Editing a nanobody against an Actinomycetospora STAS domain protein

The target is a STAS domain-containing protein from Actinomycetospora, and the sequence used here may be just one domain of it.

Target sequence: MTATFETRALYGPPRPVLVISVIGEIDRTNDDELRRHLHRTAAQRGSESFREQYGCSEPATAVVVDLRGATFVAGNALAFLARERDGTGRPLRLVLGPRGVVRRALAAAGLESDVELYDDVADAVLAEVTPET

The site combines a strand near the target's N-terminus with a helix and loop near its C-terminus. The binder is a 121-residue nanobody, numbered sequentially along its chain rather than by an antibody scheme.

Starting nanobody: QVQLQESGGGLVQAGGSLRLSCAASGRTSILNSTGWYRQAPGKERELVATILKSGKIYYADSVRGRFTIARDNAKNTVYLQMNSLNPEDTAVYYCNAISVFTGPMRLVQYWGQGTQVTVSS

Here is the predicted structure of the unmutated complex.
Amino acid sequence: MTATFETRALYGPPRPVLVISVIGEIDRTNDDELRRHLHRTAAQRGSESFREQYGCSEPATAVVVDLRGATFVAGNALAFLARERDGTGRPLRLVLGPRGVVRRALAAAGLESDVELYDDVADAVLAEVTPET
Amino acid sequence: QVQLQESGGGLVQAGGSLRLSCAASGRTSILNSTGWYRQAPGKERELVATILKSGKIYYADSVRGRFTIARDNAKNTVYLQMNSLNPEDTAVYYCNAISVFTGPMRLVQYWGQGTQVTVSS
């Protein structure tokens, strides 16, 4: 009934990317914690020393949410994720397994077009340097 | 860890073609993308084309339809075929590769030394 949230910072051009990994279930008992975690993370800027060390010229921080470890995400949490924006103003980049229950729940809720979906974290991070075609 | 070596640059007439090569050596299995950037005098470096490990390809709008990126995994080499060149394509072309590490999380870029492409009218 509990979820674990783990945040890891990735520093490199053009901007920092924060990856939030969710393991377990997201429901009404913990979705406020997810909201607070995302808002704190989305507002975060990398320290000047880390930005310089890794060549991050842009101050805004991108956010990736890795949901491959999530076994359940309640509908209100899915709707929240679909509305959220990262520090760049871009929709959250969600990493889902290709046949996972969360991906099916997004499709059933009609929310797939409101988010950016990726199969792995590397592709979600590389969206920083590979604009839409 | 990874070294990139460009070749194939030079002088070409407008309307001509040129093929750039980027040979990667070292731990090339860690590369998540390889591609090309260019920088003309007085301008910022800009993405030209990139190919991801997954095979996804992206092009800058200014080169779409004229340039083609391709990868030969057996040779660890990425090619940029440049057709219908015009003087605005004149720049130093840099090979770029990116690794995304997940423990600890970091993005690392690798750059070649650059190769000059000059398109005369």

All structures and outcomes here are computed, and none has been checked by experiment.

At the start, the binder's CDR3 spans both parts of the site: M105 and L107 lie on the strand side around target L10, while I98 and V100 meet the helix around target L126. From CDR1, N32 touches target A122. In CDR2, L52 meets target L126, and T50 and Y58 meet target T130. Framework residue L47 rests against target P131.

Each candidate is made from and compared with the reference, meaning the best design so far. Edits always name binder residues.

What does R106->D do in CDR3?

Result: Predicted binding is reduced. R106 only grazes target L10, yet with aspartate the binder cannot be placed with confidence. A short, negatively charged side chain may be a poor neighbor for that leucine, though the uncertain structure cannot confirm this.

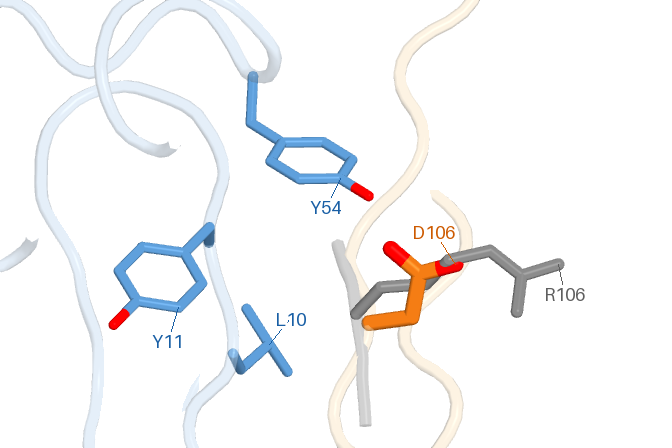
R106->D near target L10, Y11 and Y54, with the variant laid onto the earlier pose, the old side chain gray, the new one orange and target residues blue. The close-ups each come from a single predicted structure, whose polar contacts are dashed; the description keeps to bonds found in a majority of the models.

How does L107->M, the next position in CDR3, fare?

Result: It brings a predicted gain and becomes the reference. Leucine lies against target L10, whereas methionine reaches G12 in the loop after the strand. Both are hydrophobic, but the unbranched, flexible methionine may settle more easily against the backbone that a glycine leaves exposed.

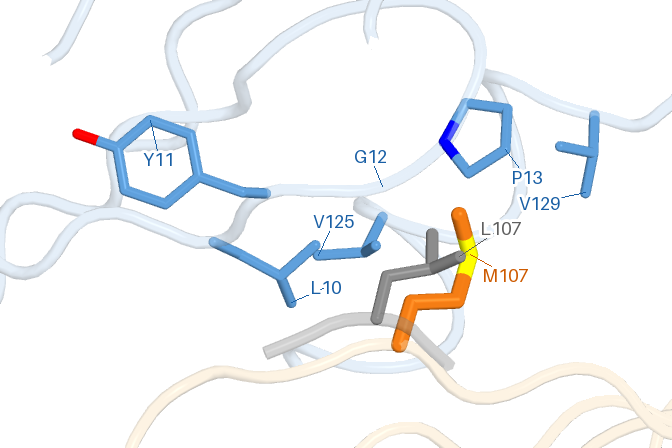
L107->M with target L10, Y11, G12, P13, V125 and V129.

What happens with N32->R in CDR1?

Result: The outcome is a predicted loss. Asparagine sits against target A122, while the arginine version has no reliable placement. Target D123 is nearby, but no salt bridge can be claimed, and the longer side chain may simply fit the space poorly.

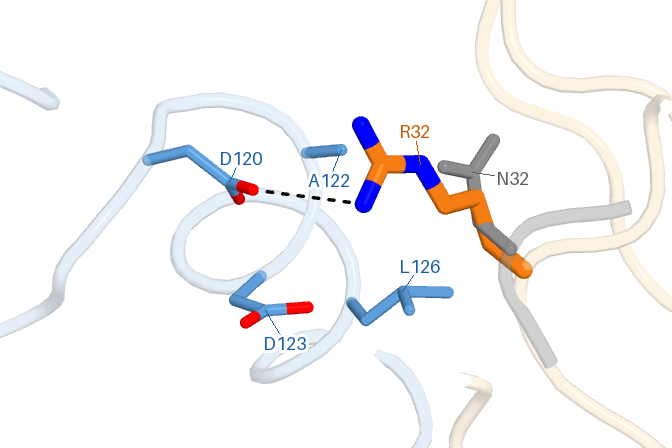
N32->R with target D120, A122, D123 and L126.

What comes of L52->V/M107->V, in CDR2 and CDR3?

Result: Predicted binding is sharply reduced. In the reference, L52 contacts target D123 and L126, and M107 contacts target G12. With the valines, the complex is too uncertain to interpret. Valine is shorter than either and may fall short of these partners, but the loss cannot be assigned to one edit.

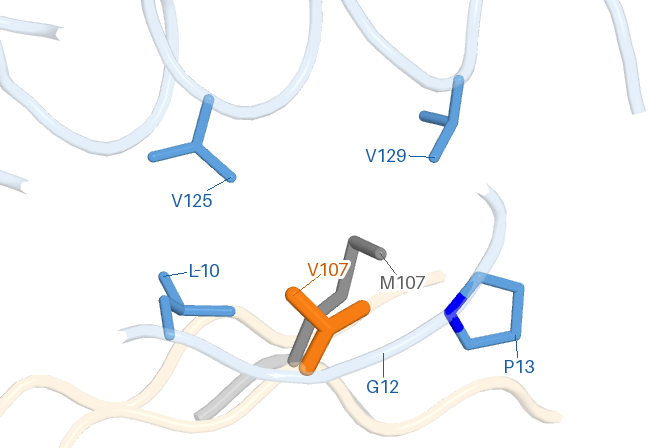
M107->V with target L10, G12, P13, V125 and V129.

How does T50->I/G55->D, both in CDR2, turn out?

Result: Predicted binding is improved, and both edits enter the reference. Isoleucine keeps threonine's contact with target T130, offering hydrocarbon in place of a hydroxyl. Position 55 has no consistent partner before or after. Elsewhere, L52 loosens from target L126 and M105 from target V19. The contacts do not explain the gain, and neither edit can be credited alone.

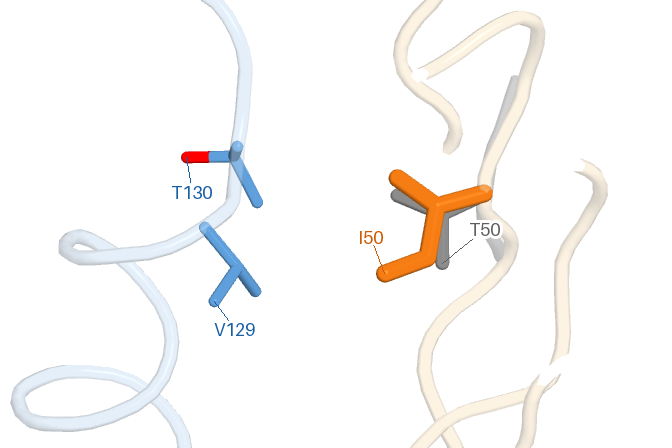
T50->I with target V129 and T130.

What is the effect of L52->A in CDR2?

Result: There is a large predicted loss. L52 by now only brushes target D123 and L126, and alanine makes no lasting contact. Binder S33 meets target L126 and M105 regains target V19, without making up the difference. Leucine may fill space beside the helix that matters more than its light contacts suggest, which would also fit the earlier candidate containing V52.

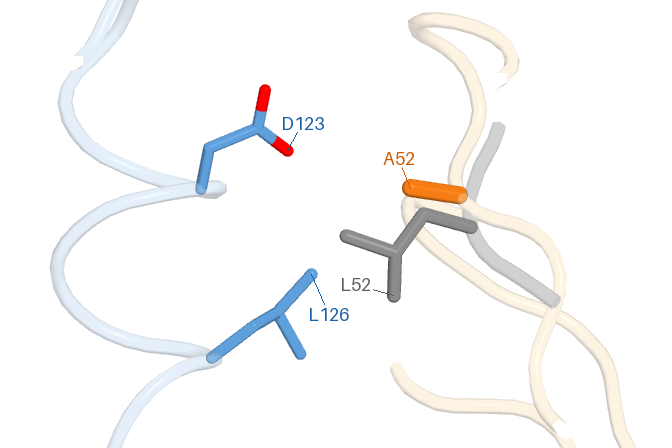
L52->A with target D123 and L126.

How does I98->Y in CDR3 compare?

Result: This is a predicted gain, and Y98 is carried forward. Tyrosine lies against the same target residues as isoleucine, L126 and V129, and M105 recovers its contact with target V19. The broad ring probably covers this hydrophobic face of the helix more fully.

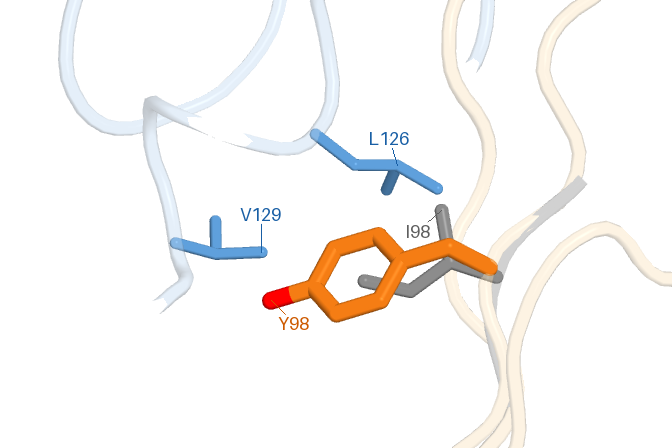
I98->Y with target L126 and V129.

What follows from K56->F in CDR2?

Result: Predicted binding drops steeply. Lysine forms a salt bridge with target D123, which uncharged phenylalanine cannot replace, and the ring merely skims target T133. The binder shifts, separating L47 from target P131 and M105 from target A9. The charge pair appears to help hold the whole nanobody in position.

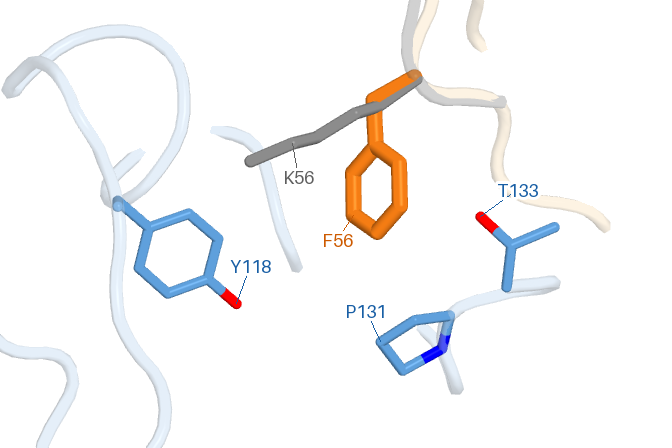
K56->F with target Y118, P131 and T133, the old binder laid onto the new pose.

Where does Y58->W/M107->Q, in CDR2 and CDR3, lead?

Result: It leads to a predicted loss. Y58 touches target T130 and P131, but tryptophan keeps only T130. M107, now against target L10, gives way to a polar glutamine with no stable partner. The binder shifts: Y98 reaches target P13, V100 reaches target L10, and F101 forms a backbone hydrogen bond with target Y11. Meanwhile L47 leaves target P131, and M105 leaves target R8 and A9. The new contacts seem not to repay the old, and either edit could be responsible.

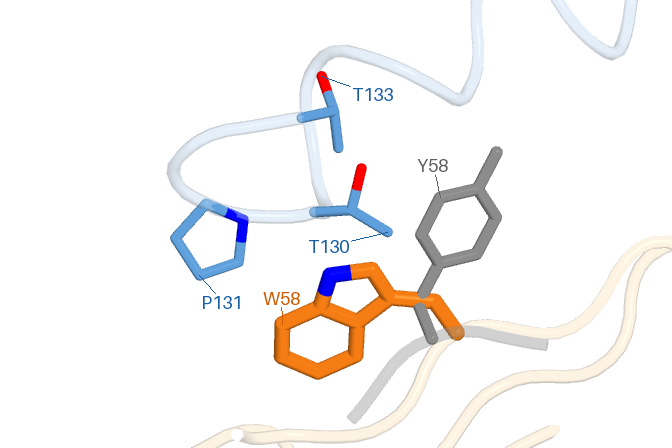
Y58->W with target T130, P131 and T133.

What does M105->Y in CDR3 change?

Result: Predicted binding is reduced. Methionine stretches across target R8, A9, L10 and V19. Tyrosine retains these except for A9, and binder M107 loses target L10. A rigid ring probably follows the strand surface less well than a flexible chain does.

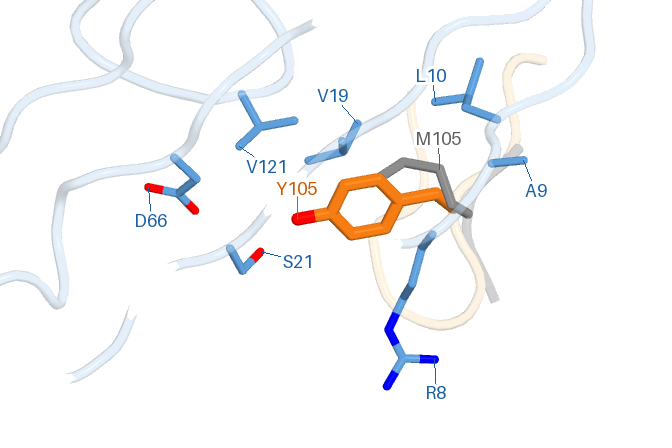
M105->Y with target R8, A9, L10, V19, S21, D66 and V121.

How does N32->G in CDR1 fare?

Result: The predicted loss is large. Asparagine's contact with target A122 disappears, and the nanobody adopts a different pose. Glycine removes the side chain and frees the backbone. Since arginine also does worse, asparagine's moderate size or its effect on the loop's shape may be what counts.

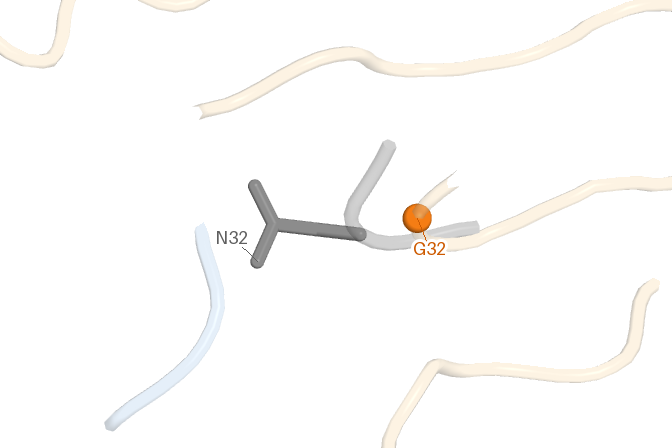
N32->G, the old binder laid onto the new pose, with no target residue close enough to be drawn.

What happens with S54->L in CDR2?

Result: Predicted binding is greatly reduced. Serine hydrogen bonds to target D123, whereas leucine has no hydroxyl and only brushes target D119. The K56 salt bridge to target D123 also goes, and M105 slips from target R8 and A9. Serine and lysine seem to hold the aspartate together, so replacing one can cost both interactions.

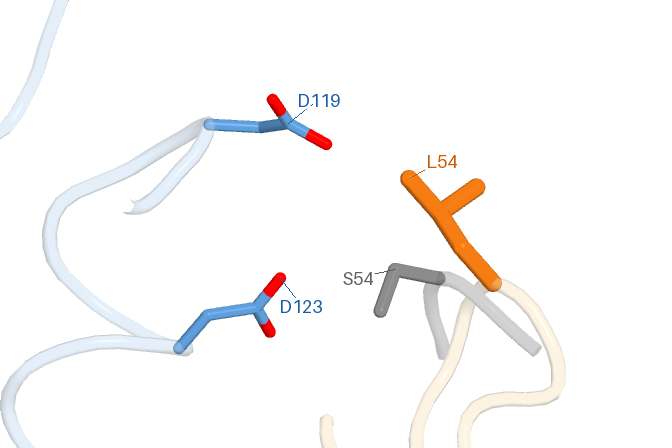
S54->L with target D119 and D123.

What about S54->Y at the same position?

Result: This too is a large predicted loss. Tyrosine makes only a faint contact with target D120. The hydrogen bond and the K56 salt bridge to target D123 both vanish, as does the contact between N32 and target A122. Tyrosine has a hydroxyl, but far from the backbone, so the position appears to need a side chain both small and polar.

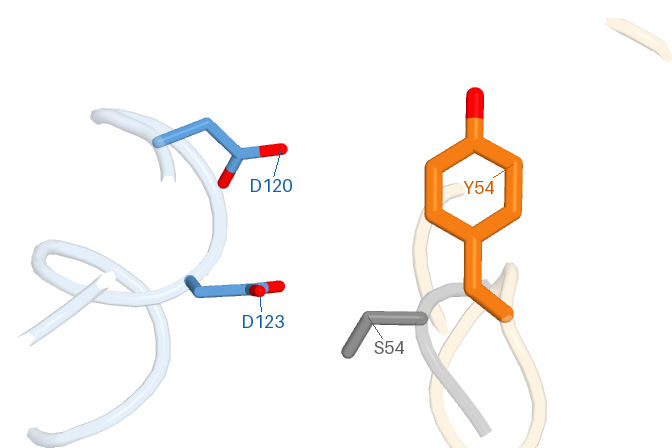
S54->Y with target D120 and D123.

How does R106->L in CDR3 turn out?

Result: Predicted binding is improved, making this the new reference. Where arginine grazes target L10, leucine settles against the ring of target Y54. Binder T102 now touches target V121, the G103 backbone hydrogen bonds to target R8, and M105 pairs backbone to backbone with target Y11. In exchange, N32 loosens from target A122 and M107 from target L10. A hydrophobic residue here seems to seat the loop along the strand, consistent with the poorer showing of aspartate.

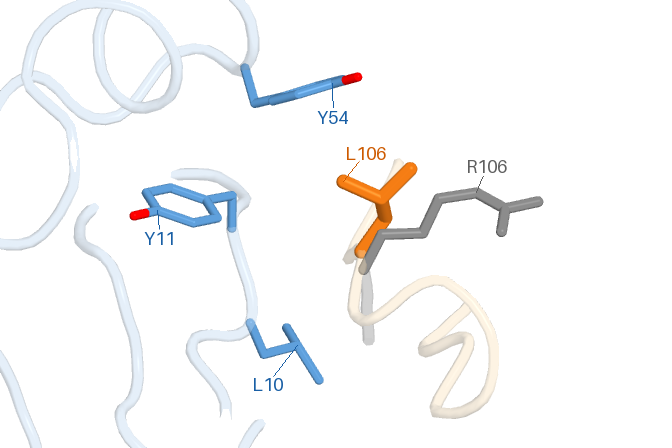
R106->L with target L10, Y11 and Y54.

What is the effect of M105->F in CDR3?

Result: A large predicted loss follows. Phenylalanine keeps methionine's contacts with target R8, A9, L10 and V19, and N32 regains target A122. However, the backbone hydrogen bond to target Y11 is gone, along with those from T102 and G103 to target R8. Like tyrosine, this ring may fit the strand awkwardly, here keeping the same neighbors while displacing the loop's backbone.

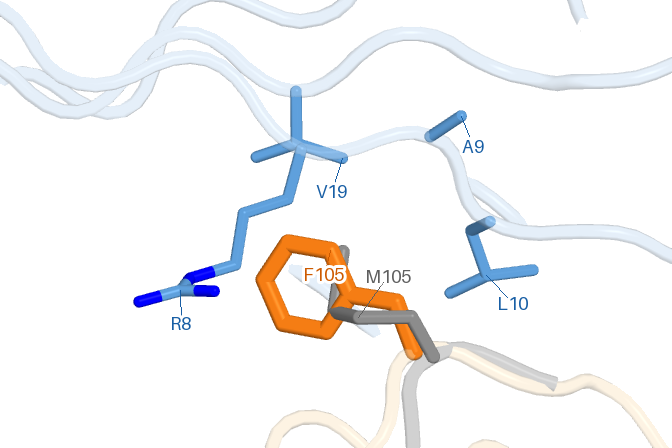
M105->F with target R8, A9, L10 and V19.

What comes of V100->W in CDR3?

Result: Predicted binding is much reduced. Valine nestles among target A122, V125 and L126. Tryptophan touches target V121 and A122 instead, with the nanobody in a different pose. This spot on the helix probably has room for a compact hydrophobic group but not for a double ring.

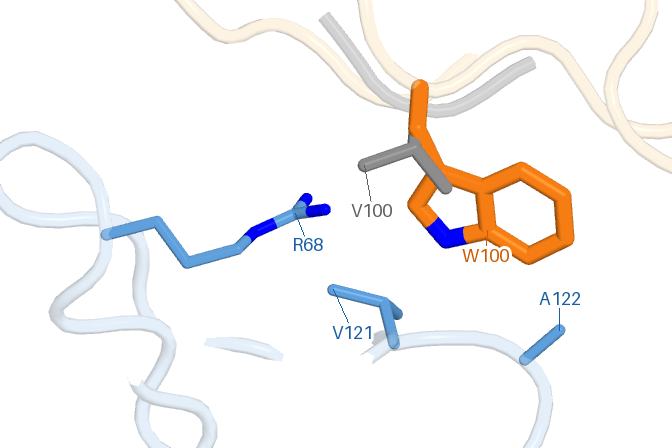
V100->W with target R68, V121 and A122, the old binder laid onto the new pose.

How does N32->F in CDR1 compare?

Result: It gives a large predicted loss. N32 now has only glancing contact with target A122 and L126, yet phenylalanine leaves the binder without a dependable placement. With longer, smaller and aromatic replacements all doing worse, asparagine may have a role in shaping CDR1 that its contacts do not reveal.

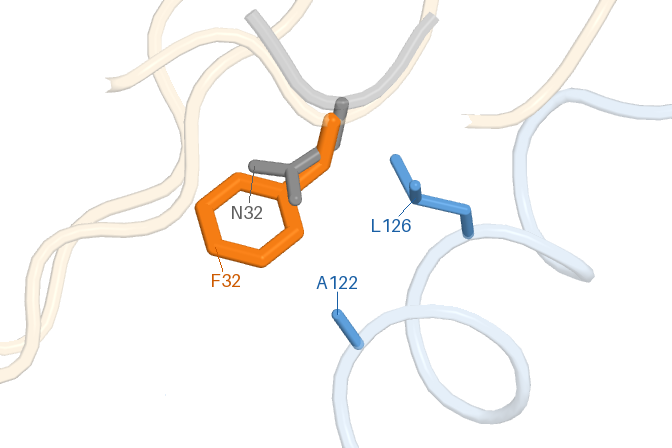
N32->F with target A122 and L126.

What does S54->Y/M107->Y, in CDR2 and CDR3, do?

Result: Predicted binding falls sharply. Binder position 54 loses its hydrogen bond to target D123 and finds no steady replacement. M107 lies against target G12 and P13 and shares a backbone hydrogen bond with target Y11. In a different pose, Y107 instead contacts target V19, D66 and V121 and hydrogen bonds to target D66 and R68. S54->Y alone already gives a large predicted loss, so the effect of Y107 itself remains unclear.

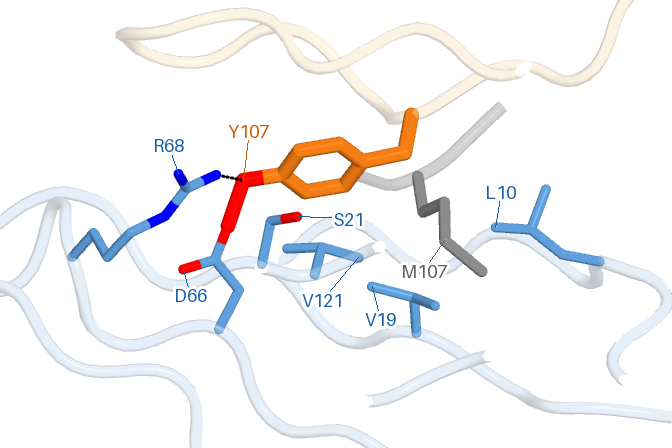
M107->Y with target L10, V19, S21, D66, R68 and V121, the old binder laid onto the new pose.

The best design overall carries T50->I/G55->D/I98->Y/R106->L/L107->M. Its predicted binding is greatly improved over the start, and its interface is modelled with confidence.

Final nanobody: QVQLQESGGGLVQAGGSLRLSCAASGRTSILNSTGWYRQAPGKERELVAIILKSDKIYYADSVRGRFTIARDNAKNTVYLQMNSLNPEDTAVYYCNAYSVFTGPMLMVQYWGQGTQVTVSS

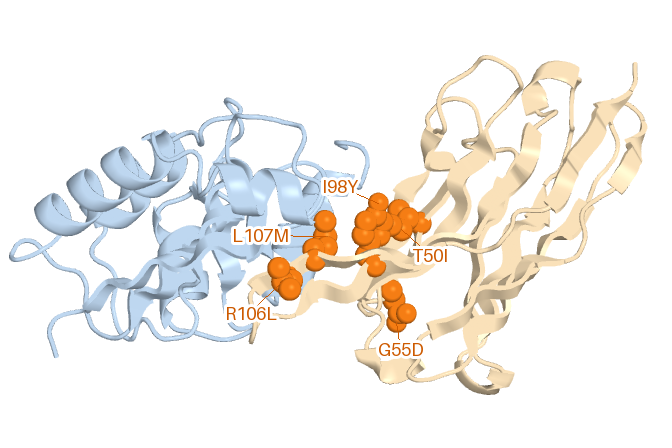
The whole final complex, with the target pale blue, the binder pale orange and the side chains that differ from the start as orange spheres.

So what does this target want from a binder? Along its strand and the adjoining loop, the predictions favor a CDR3 with nonaromatic hydrophobic side chains: M105 across target R8, A9, L10 and V19, L106 against target Y54, and M107 over target G12 and P13. These accompany backbone hydrogen bonds from T102 and G103 to target R8, and from M105 and M107 to target Y11.

On the C-terminal helix, they favor an aromatic Y98 over target L126 and V129, a compact V100 among target A122, V125 and L126, and a full-length L52 beside target L126. Target D123 is best served by the small hydrogen bond donor S54 together with the positive K56. Binder Y58 and L47 cover the loop at target T130 and P131, while I50 and D55 are supported only as a pair.

The predictions argue against rings at binder positions 100 and 105, aspartate at 106, shortening L52, and bulky replacements for S54 or K56. They also favor leaving N32 alone, however light its contact with the target appears.